# An antibody Fv against an Amycolatopsis anti-sigma factor antagonist

The target is an anti-sigma factor antagonist from Amycolatopsis, and the sequence used may represent one domain of it. The site is a largely helical surface where leucines and isoleucines lie among polar and charged residues. The binder is an antibody Fv.

Target sequence: MIEGPPARVNFALELTSTGAATVLKAIGEIDASVSGELRDRLAAAIEAGAPVLADLSEVTFCDSTGLTALIHAHRAAVAAGTRFVLVTKQRAVLRPISLLGLAEILEIHPDVEAARTALG

Starting design: VH: QVQLVQSGAEVKKPGSSVKVSCKASGGTLGDYYISWVRQAPGQGLEWMGGILILVDLKNYAQKFQGRVTITADESTSTAYMELSSLRSEDTAVYYCARHPLLLLDSDDDDPVWGQGTLVTVSS VL: AIRMTQSPSSVSASVGDRVTITCRASQGDGELLAWYQQKPGRAPKLLISTASNRVSGVPSRFSGGGSGRGFTLTISSLQLEDFATYYCQQMNYKNSTFGQGTKVEIK

The predicted pose of the binder on its target:
């Protein structure tokens, strides 16, 4: 049996498309070891100009560095005139957003289909 | 090693306004939540409001809604609190505090408090 | 707004005593319940976050507990430097509230 997971065994980041939107799916735990990559990938997707969907539906942990990455993505999207939306039902993501009062700023949908509908 | 340095004590007349500054030395404010807390002489701590600087998201205690304005300048690492329509019961020490966005884990910096600014409101 | 009721308002104690301070929230789930120590003329110092998480550098004689709406701060063996006023805070960045404080005084 071969055992050799990536250095970030608790995190994966996948780029896909749905309709006209770019989907960046994060899986696992977002902390300081991966938040820089998440931020950079979101910024690049936003710069490309299509709507960006951050699929956080399989994110089980998100610390302040992860939230900071999402906030910077939001700022970049506003500056670029690009739609930026989040997908999650995970309490690990929703609770910190609610506690900081960010639910009125970040556009959040329960699943990818709802997000696609909202993006139009 | 990060310090929050607040502006000096002020004496104000009733009906006027005061603006207290809070500058980070040896660090930044930009990725943090900044809160303002006051303490009248011999009294407890009272939360006034706060700001999440990155998105200019401000929240105020209902008691101060309409009289308090919290702002920040990310480029100078300085937060401000302005309280208007001052009255004698506003005499207090005013503190700023820098918090990590979350207090749920131990991988962030400790909260940092300013030294406090005495504001005295008297005729 | 959340009301935080803290008791007792003061306690007179000796070095070595066990001191327990309670805090009850009128609402909320209490996961962001914090405990602070404040000495005269000084800014507050965070001791306990999220009801029970001891901040780095805080002595192990300080412990926090409780859930829901009822919380405790315990000092298992009071030291000379522990005479101070203690506050709980329910932290929700949209709406936050401190308890009224508990003064721990030398007997």
């Amino acid at each position: 049996m071969i055992e050799g997971p990536p250095a970030r065994v608790n995190f994966a980041l996948e780029l896909t498309s749905t309709g006209a939107a770019t989907v960046l799916k994060a899986i696992g735990e977002i902390d300081a070891s991966v938040s820089g990559e998440l931020r950079d990938r979101l910024a690049a997707a936003i710069e490309a100009g299509a709507p960006v969907l951050a699929d956080l539906s399989e994110v089980t942990f998100c610390d302040s560095t992860g939230l900071t990455a999402l906030i910077h993505a939001h700022r970049a999207a506003v500056a670029a005139g690009t739609r930026f939306v989040l997908v999650t039902k995970q309490r690990a993501v929703l609770r910190p957003i609610s506690l900081l009062g960010l639910a009125e700023i970040l556009e959040i949908h329960p699943d990818v289909e709802a997000a696609r509908t909202a993006l139009g | 090693q990060v310090q929050l340095v607040q502006s000096g004590a002020e004496v104000k007349k009733p009906g006027s306004s005061v603006k207290v500054s809070c500058k980070a030395s040896g660090g930044t404010l930009g990725d943090y939540y900044i809160s303002w807390v006051r303490q009248a002489p011999g009294q407890g701590l009272e939360w006034m409001g706060g700001i999440l600087i990155l998105v200019d998201l401000k929240n105020y205690a209902q008691k101060f809604q309409g009289r308090v304005t919290i702002t920040a300048d990310e480029s100078t690492s300085t937060a401000y609190m302005e309280l208007s329509s001052l009255r004698s019961e506003d005499t207090a020490v005013y503190y700023c505090a820098r918090h990590p966005l979350l207090l749920l884990d131990s991988d962030d910096d400790d909260p940092v408090w300013g030294q406090g600014t005495l504001v005295t409101v008297s005729s | 707004a959340i009301r935080m009721t803290q008791s007792p308002s003061s306690v007179s104690a000796s070095v070595g005593d066990r001191v327990t301070i309670t805090c009850r929230a009128s609402q909320g789930d209490g996961e962001l319940l914090a405990w602070y120590q404040q000495k005269p003329g000084r800014a507050p110092k965070l001791l306990i976050s999220t009801a029970s998480n001891r901040v780095s550098g805080v002595p192990s004689r300080f412990s926090g507990g409780g859930s829901g709406r009822g919380f405790t701060l315990t000092i298992s063996s009071l030291q000379l430097e522990d005479f101070a006023t203690y506050y709980c805070q329910q932290m929700n960045y949209k709406n936050s509230t401190f308890g009224q404080g508990t003064k721990v005084e030398i007997k």

Numbering is sequential along each chain shown. Binder residues are labelled heavy or light, and all others are the target's. The site runs from the loop residue D63 along a helix bearing S64, L67, T68, I71, H72 and R75, and takes in a second stretch from R91 to I105.

All structures and binding outcomes here are computed predictions, with no measurements behind them. Each round changes the best design so far, called the incumbent.

## Round 1: heavy D110A + light V55I

Neither heavy D110 in CDR-H3 nor light V55 in CDR-L2 keeps steady contact with the target. By the model's reckoning, the variant binds about as well as the incumbent, which stays. The new residues make no lasting contact either, which probably explains the tie.

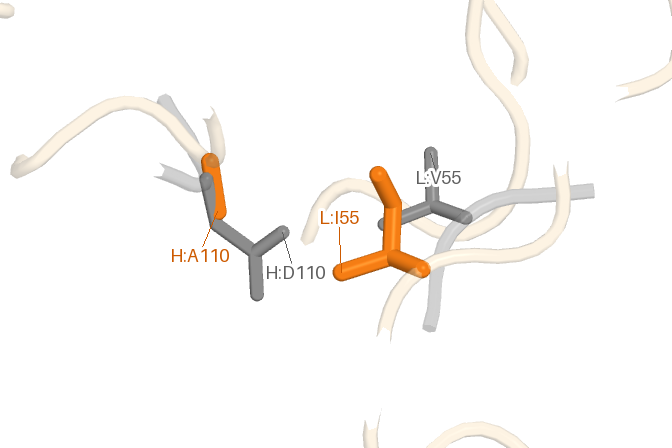
Heavy D110A + light V55I, with old side chains gray and new ones orange; target residues, blue in close-ups, are too distant to appear here. These views use one predicted model apiece and draw its polar contacts as dashes; the text counts only contacts that most of the models share.

## Round 2: light L33I

Light L33, in CDR-L1, has no regular partner on the target. If the change goes ahead, the incumbent is expected to be matched as a binder, so it is retained. Isoleucine likewise stays out of the interface, where its different branching seems to matter little.

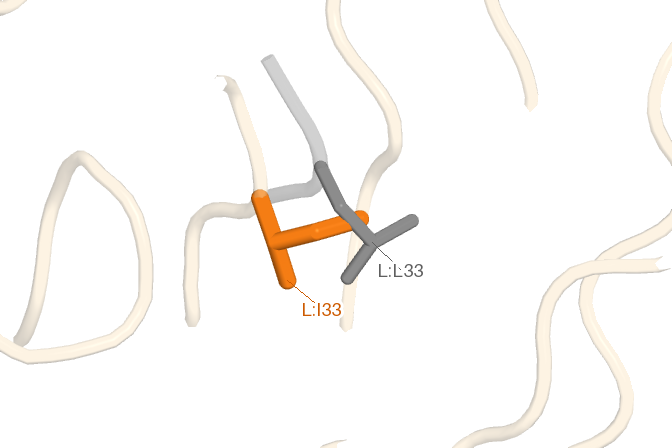
Light L33I, with no target residue near enough to draw.

## Round 3: light E31D

Light E31, in CDR-L1, lies against R95 and forms a salt bridge with it. Set against the incumbent, the variant is indistinguishable in predicted binding and is not adopted. The shorter aspartate only grazes R95, suggesting that this bridge contributes little, perhaps because light D29 also pairs with that arginine.

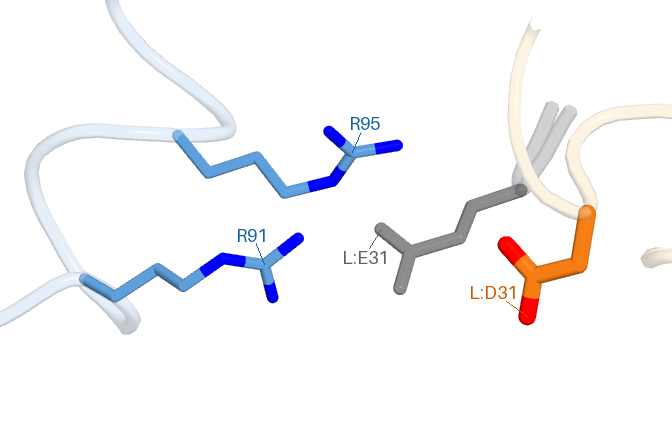
Light E31D beside target R91 and R95.

## Round 4: heavy D31Y + heavy D107K

Heavy D31, in CDR-H1, rests on T68 and hydrogen-bonds to H72, while heavy D107, in CDR-H3, sits near the like charge of D63. The predicted outcome is a less stable complex, and the pair is dropped.

Tyrosine keeps both kinds of contact and lysine finds no steady partner, but heavy L54 loses its packing against H72. The bulky ring may disturb that neighbour, although neither change is tested alone.

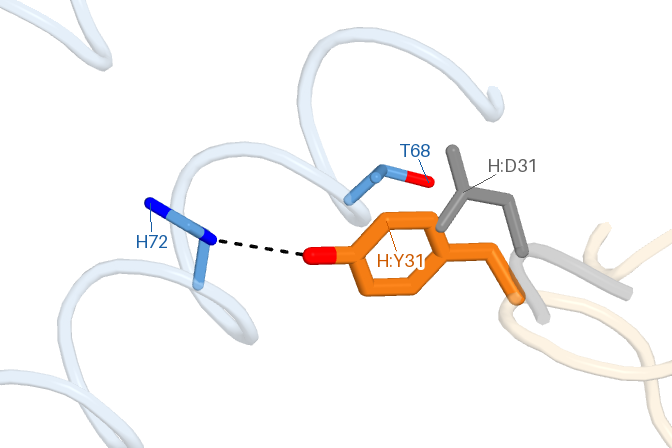
Heavy D31Y with target T68 and H72.

## Round 5: light E31D + light N92L

Light E31 bridges to R95, and light N92, in CDR-L3, brushes L99. The model rates this variant about as good a binder as the incumbent, which remains. Neither new residue holds a contact with the target, again suggesting that the light E31 bridge is dispensable.

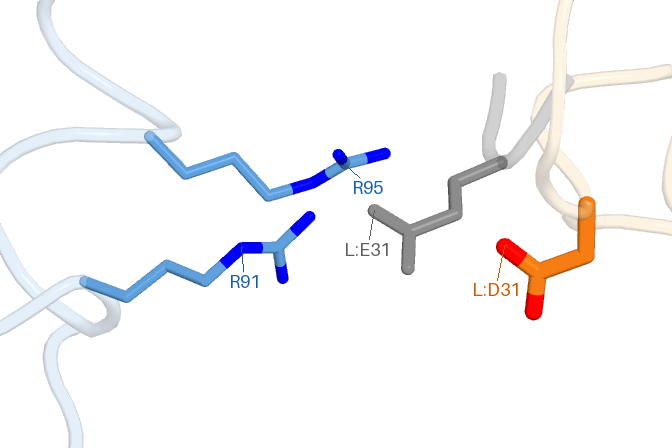
Light E31D near target R91 and R95.

## Round 6: heavy D105S

Heavy D105, in CDR-H3, places its negative charge close to that of D63. With serine there, the incumbent is predicted to be equalled, and it stays. Serine removes the like-charge pairing without making a steady contact. Any repulsion is probably mild, as it often is where water can screen the charges.

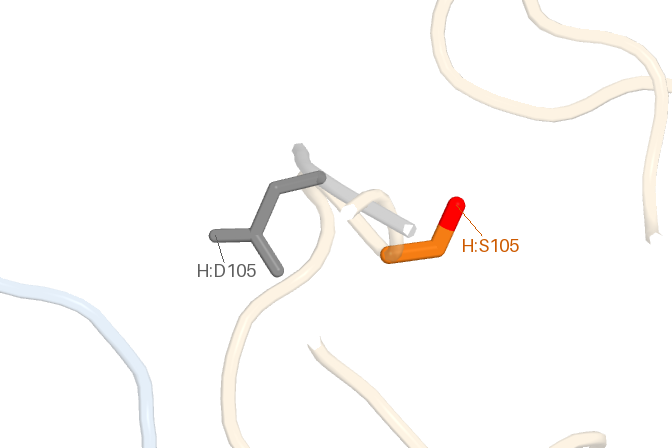
Heavy D105S, with the old binder laid onto the new pose and no target residue within drawing range.

## Round 7: heavy D31T + heavy L57Q

Heavy D31 engages T68 and H72, and heavy L57, in CDR-H2, lies against the loop residue G101. Compared with the incumbent, the variant shows inferior computed binding and is discarded.

Threonine loses the H72 hydrogen bond and scarcely reaches T68. Glutamine hydrogen-bonds to E104 and leans on I105. These gains may fail to repay the loss at heavy 31, but the two effects cannot be separated.

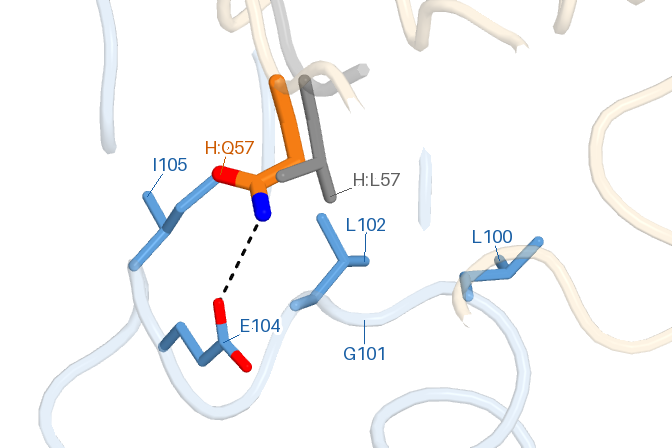
Heavy L57Q among target L100, G101, L102, E104 and I105.

## Round 8: heavy L52V

Heavy L52, in CDR-H2, makes a hydrophobic contact with target L102. The change leaves the modelled stability of the complex about the same, and leucine is kept. The shorter valine has no steady contact, so this piece of packing appears to carry little weight.

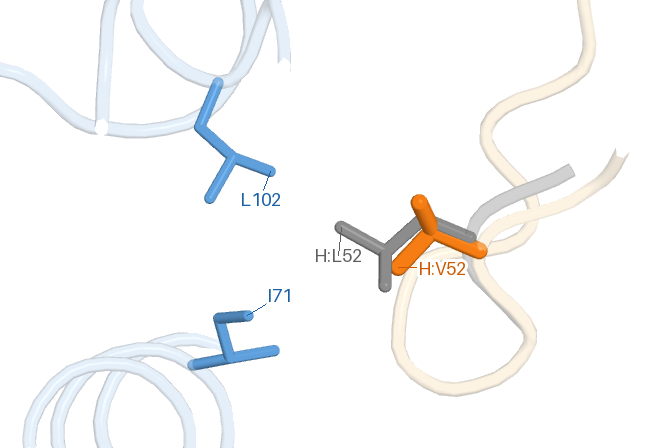
Heavy L52V facing target I71 and L102.

## Round 9: heavy L52F + heavy L102A

Heavy L52 touches target L102, while heavy L102, in CDR-H3, nestles among D63, S64, L67 and P96. By the model's reckoning, the variant is a weaker binder, and the incumbent stands.

Phenylalanine reaches I71 as well as target L102, but alanine retains only S64. Light Y93 also loses its packing against L99. Uncovering L67 and P96 is a plausible cost, though the larger ring may share the blame.

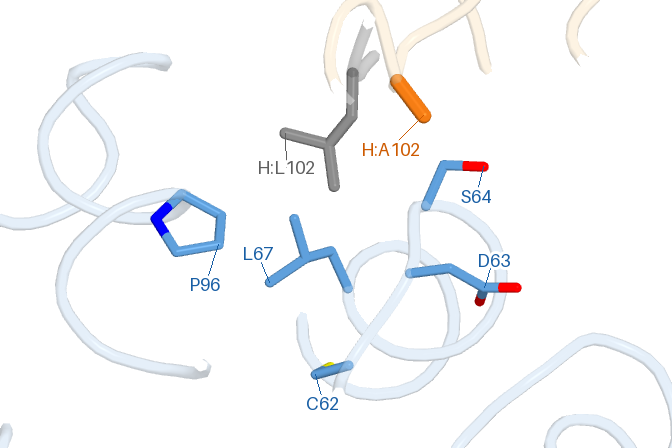
Heavy L102A with target C62, D63, S64, L67 and P96.

## Round 10: heavy D105N

Heavy D105, the acid near D63, becomes a neutral amide of similar size. If this change is made, the incumbent is expected to be matched, so it is not carried forward. Asparagine settles against S64 and hydrogen-bonds to its backbone. That bond may simply replace one to water, with little net gain.

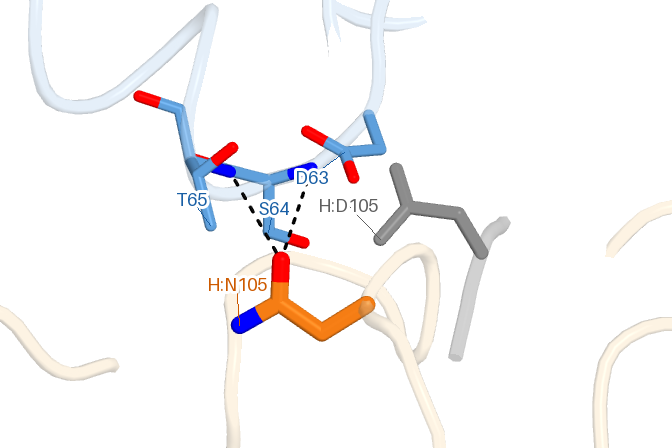
Heavy D105N near target D63, S64 and T65, with the old binder laid onto the new pose.

## Round 11: heavy L101T + heavy L102Y

These adjacent CDR-H3 leucines both contact S64 and L67, and heavy L102 also meets D63 and P96. Against the incumbent, the variant's predicted binding is inferior, and both leucines stay.

Threonine keeps S64 and hydrogen-bonds to T68, while tyrosine keeps D63, S64 and P96. Neither packs against L67. Together with round 9, this suggests that aliphatic cover for L67 matters, although neither round isolates it.

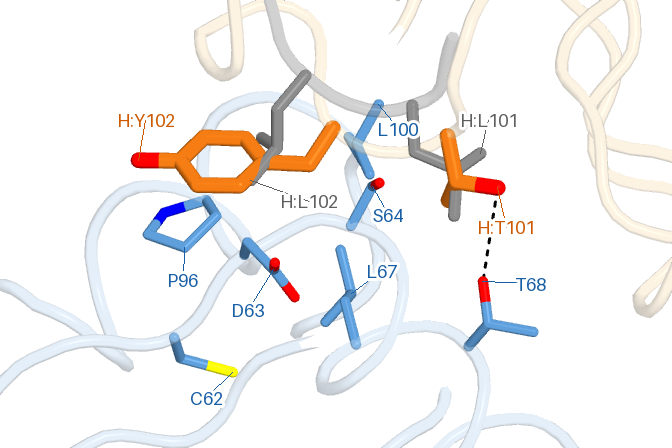
Heavy L101T + heavy L102Y with target residues including D63, S64, L67, T68 and P96.

## Round 12: light Y93P

Light Y93, in CDR-L3, lies against L99 and L100, and its backbone hydrogen-bonds to that of L99. The change is predicted to stabilize the complex, and the variant becomes the incumbent.

Proline still packs against both leucines, but the backbone bond is gone, so the contacts alone do not explain the gain. Proline's ring restricts the backbone and may hold the loop in a shape suited to this hydrophobic patch.

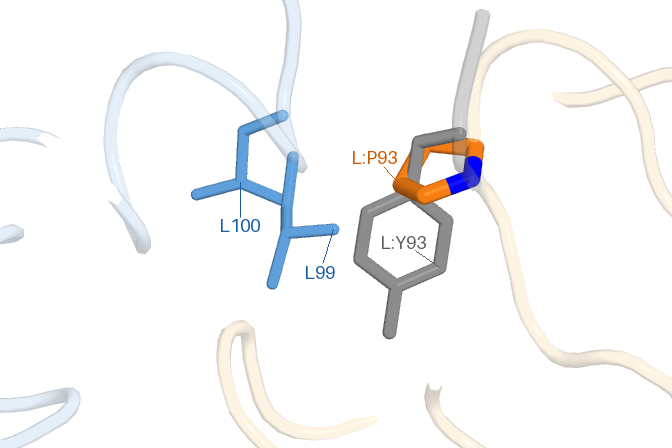
Light Y93P against target L99 and L100.

## Round 13: heavy D105S

In the incumbent, which now carries light P93, heavy D105 only skims D63 and S64. The model judges the serine variant an equally good binder, and aspartate remains. Serine has just a glancing contact with D63. As in rounds 6 and 10, removing this charge seems to matter little.

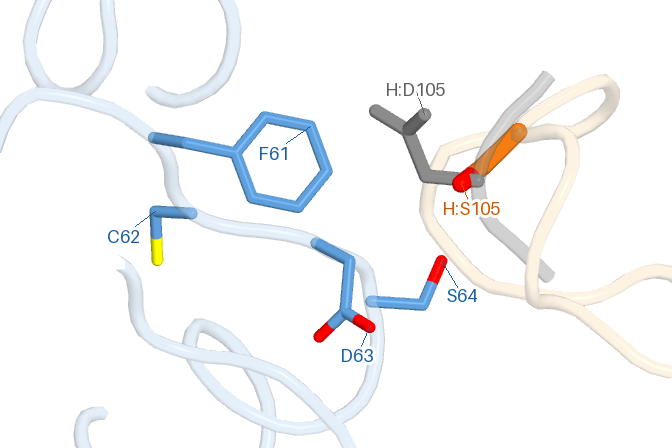
Heavy D105S beside target F61, C62, D63 and S64.

## Round 14: heavy V55I

Heavy V55, in CDR-H2, sits against I105. If the change goes ahead, the incumbent is predicted to be the better binder, so valine stays.

Isoleucine still meets I105, while heavy L101 gains contact with T68 and light D29 regains a salt bridge to R95. These contacts do not account for the decline. The extra carbon may fit awkwardly and shift the pose.

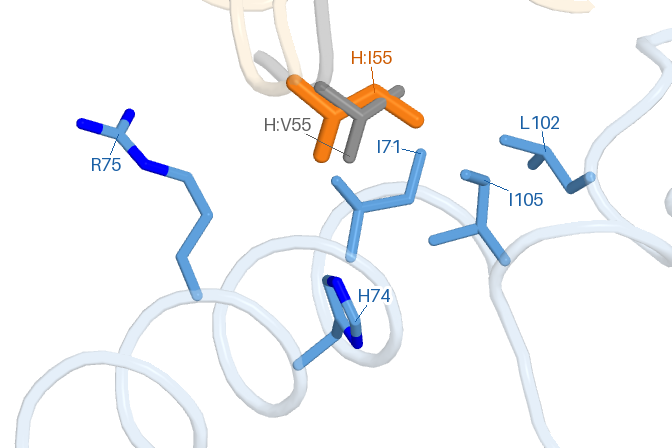
Heavy V55I among target I71, H74, R75, L102 and I105.

## Round 15: heavy L57I + heavy P100H

Heavy L57 now rests on G101 and I105, and heavy P100, in CDR-H3, grazes S64. Set against the incumbent, the variant has superior predicted binding, and both changes are carried forward.

Isoleucine only brushes target L100, G101 and L102, and histidine hardly reaches S64. The neighbouring heavy L101, however, gains packing and a backbone hydrogen bond with S64. Replacing proline may let CDR-H3 settle against the helix, but neither change can claim the credit alone.

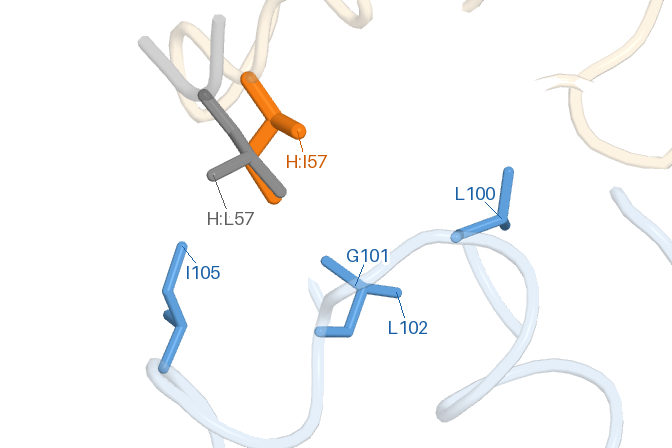
Heavy L57I with target L100, G101, L102 and I105.

## Round 16: heavy L104S

Heavy L104, in CDR-H3, has no lasting contact with the target. The computed outcome is a more stable complex, and this variant takes over as incumbent.

Serine has no steady partner either, and heavy L102 loses its packing against S64, so the contacts offer no explanation. A small polar residue may suit a loop position where leucine has no target surface to cover.

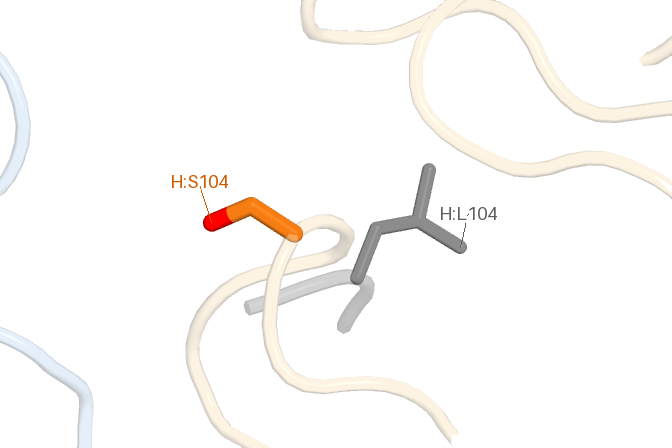
Heavy L104S, with no target residue close enough to show.

## Round 17: heavy I57S + heavy L101F

Heavy I57 lightly touches target L100, G101 and L102. Heavy L101 packs against S64 and L100 and makes a backbone hydrogen bond to S64. By the model's reckoning, the variant is a far weaker binder, and it is rejected.

Serine holds no contact, and phenylalanine keeps only L100. Heavy H100 moves against S64, but heavy L102 loses its D63 packing and its own backbone bond to S64. The ring may unseat CDR-H3, with the loss at heavy 57 possibly adding to the cost.

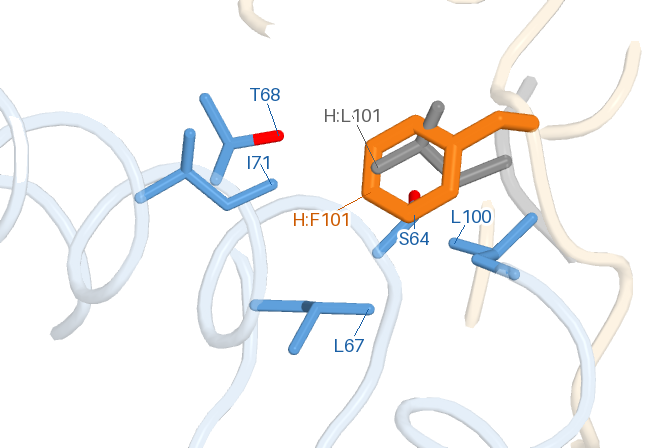
Heavy L101F among target S64, L67, T68, I71 and L100.

## The final design and what the target asks of a binder

The best design is the incumbent from round 16, carrying heavy L57I + heavy P100H + heavy L104S + light Y93P. It is predicted to bind far better than the starting design, and its interface is modelled with confidence.

Final design: VH: QVQLVQSGAEVKKPGSSVKVSCKASGGTLGDYYISWVRQAPGQGLEWMGGILILVDIKNYAQKFQGRVTITADESTSTAYMELSSLRSEDTAVYYCARHHLLLSDSDDDDPVWGQGTLVTVSS VL: AIRMTQSPSSVSASVGDRVTITCRASQGDGELLAWYQQKPGRAPKLLISTASNRVSGVPSRFSGGGSGRGFTLTISSLQLEDFATYYCQQMNPKNSTFGQGTKVEIK

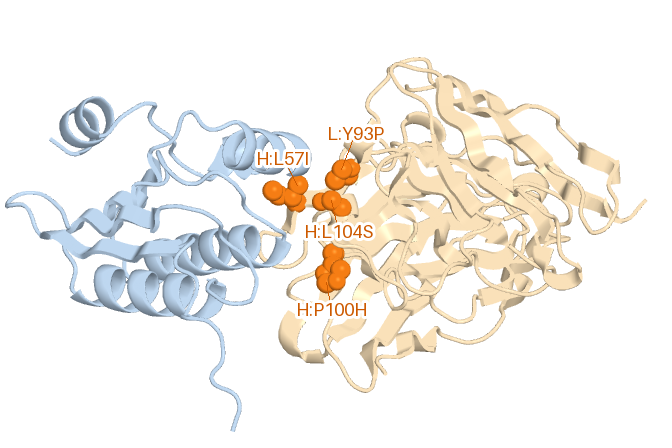
The whole final complex, with the target pale blue, the binder pale orange and side chains that differ from the start as orange spheres.

The predictions favor leucines at heavy 101 and 102, which together cover L67, P96 and L100 while their backbones hydrogen-bond to S64. Nearby they favor serine over leucine at heavy 104, and histidine at heavy 100 in combination with isoleucine at heavy 57. Proline at light 93 suits the L99 and L100 patch, with light L32 also on L99. In CDR-H2, heavy L54 lies across I71, H72 and R75, and a compact valine at heavy 55 meets I105.

Polar contacts complete the modelled interface: heavy D31 with H72, heavy E74 with R75, heavy D105 with S64, light D29 with R95, light E31 with R91 and R95, and light K94 with the backbone of S98. Not all appear essential, since shortening light E31 or neutralizing heavy D105 makes little predicted difference in the designs where it is tried.

The predictions argue against isoleucine at heavy 55. With less certainty, because the changes come in pairs, they also argue against replacing heavy D31, putting a polar residue at heavy 57, or trading the leucines at heavy 101 and 102 for small or aromatic side chains.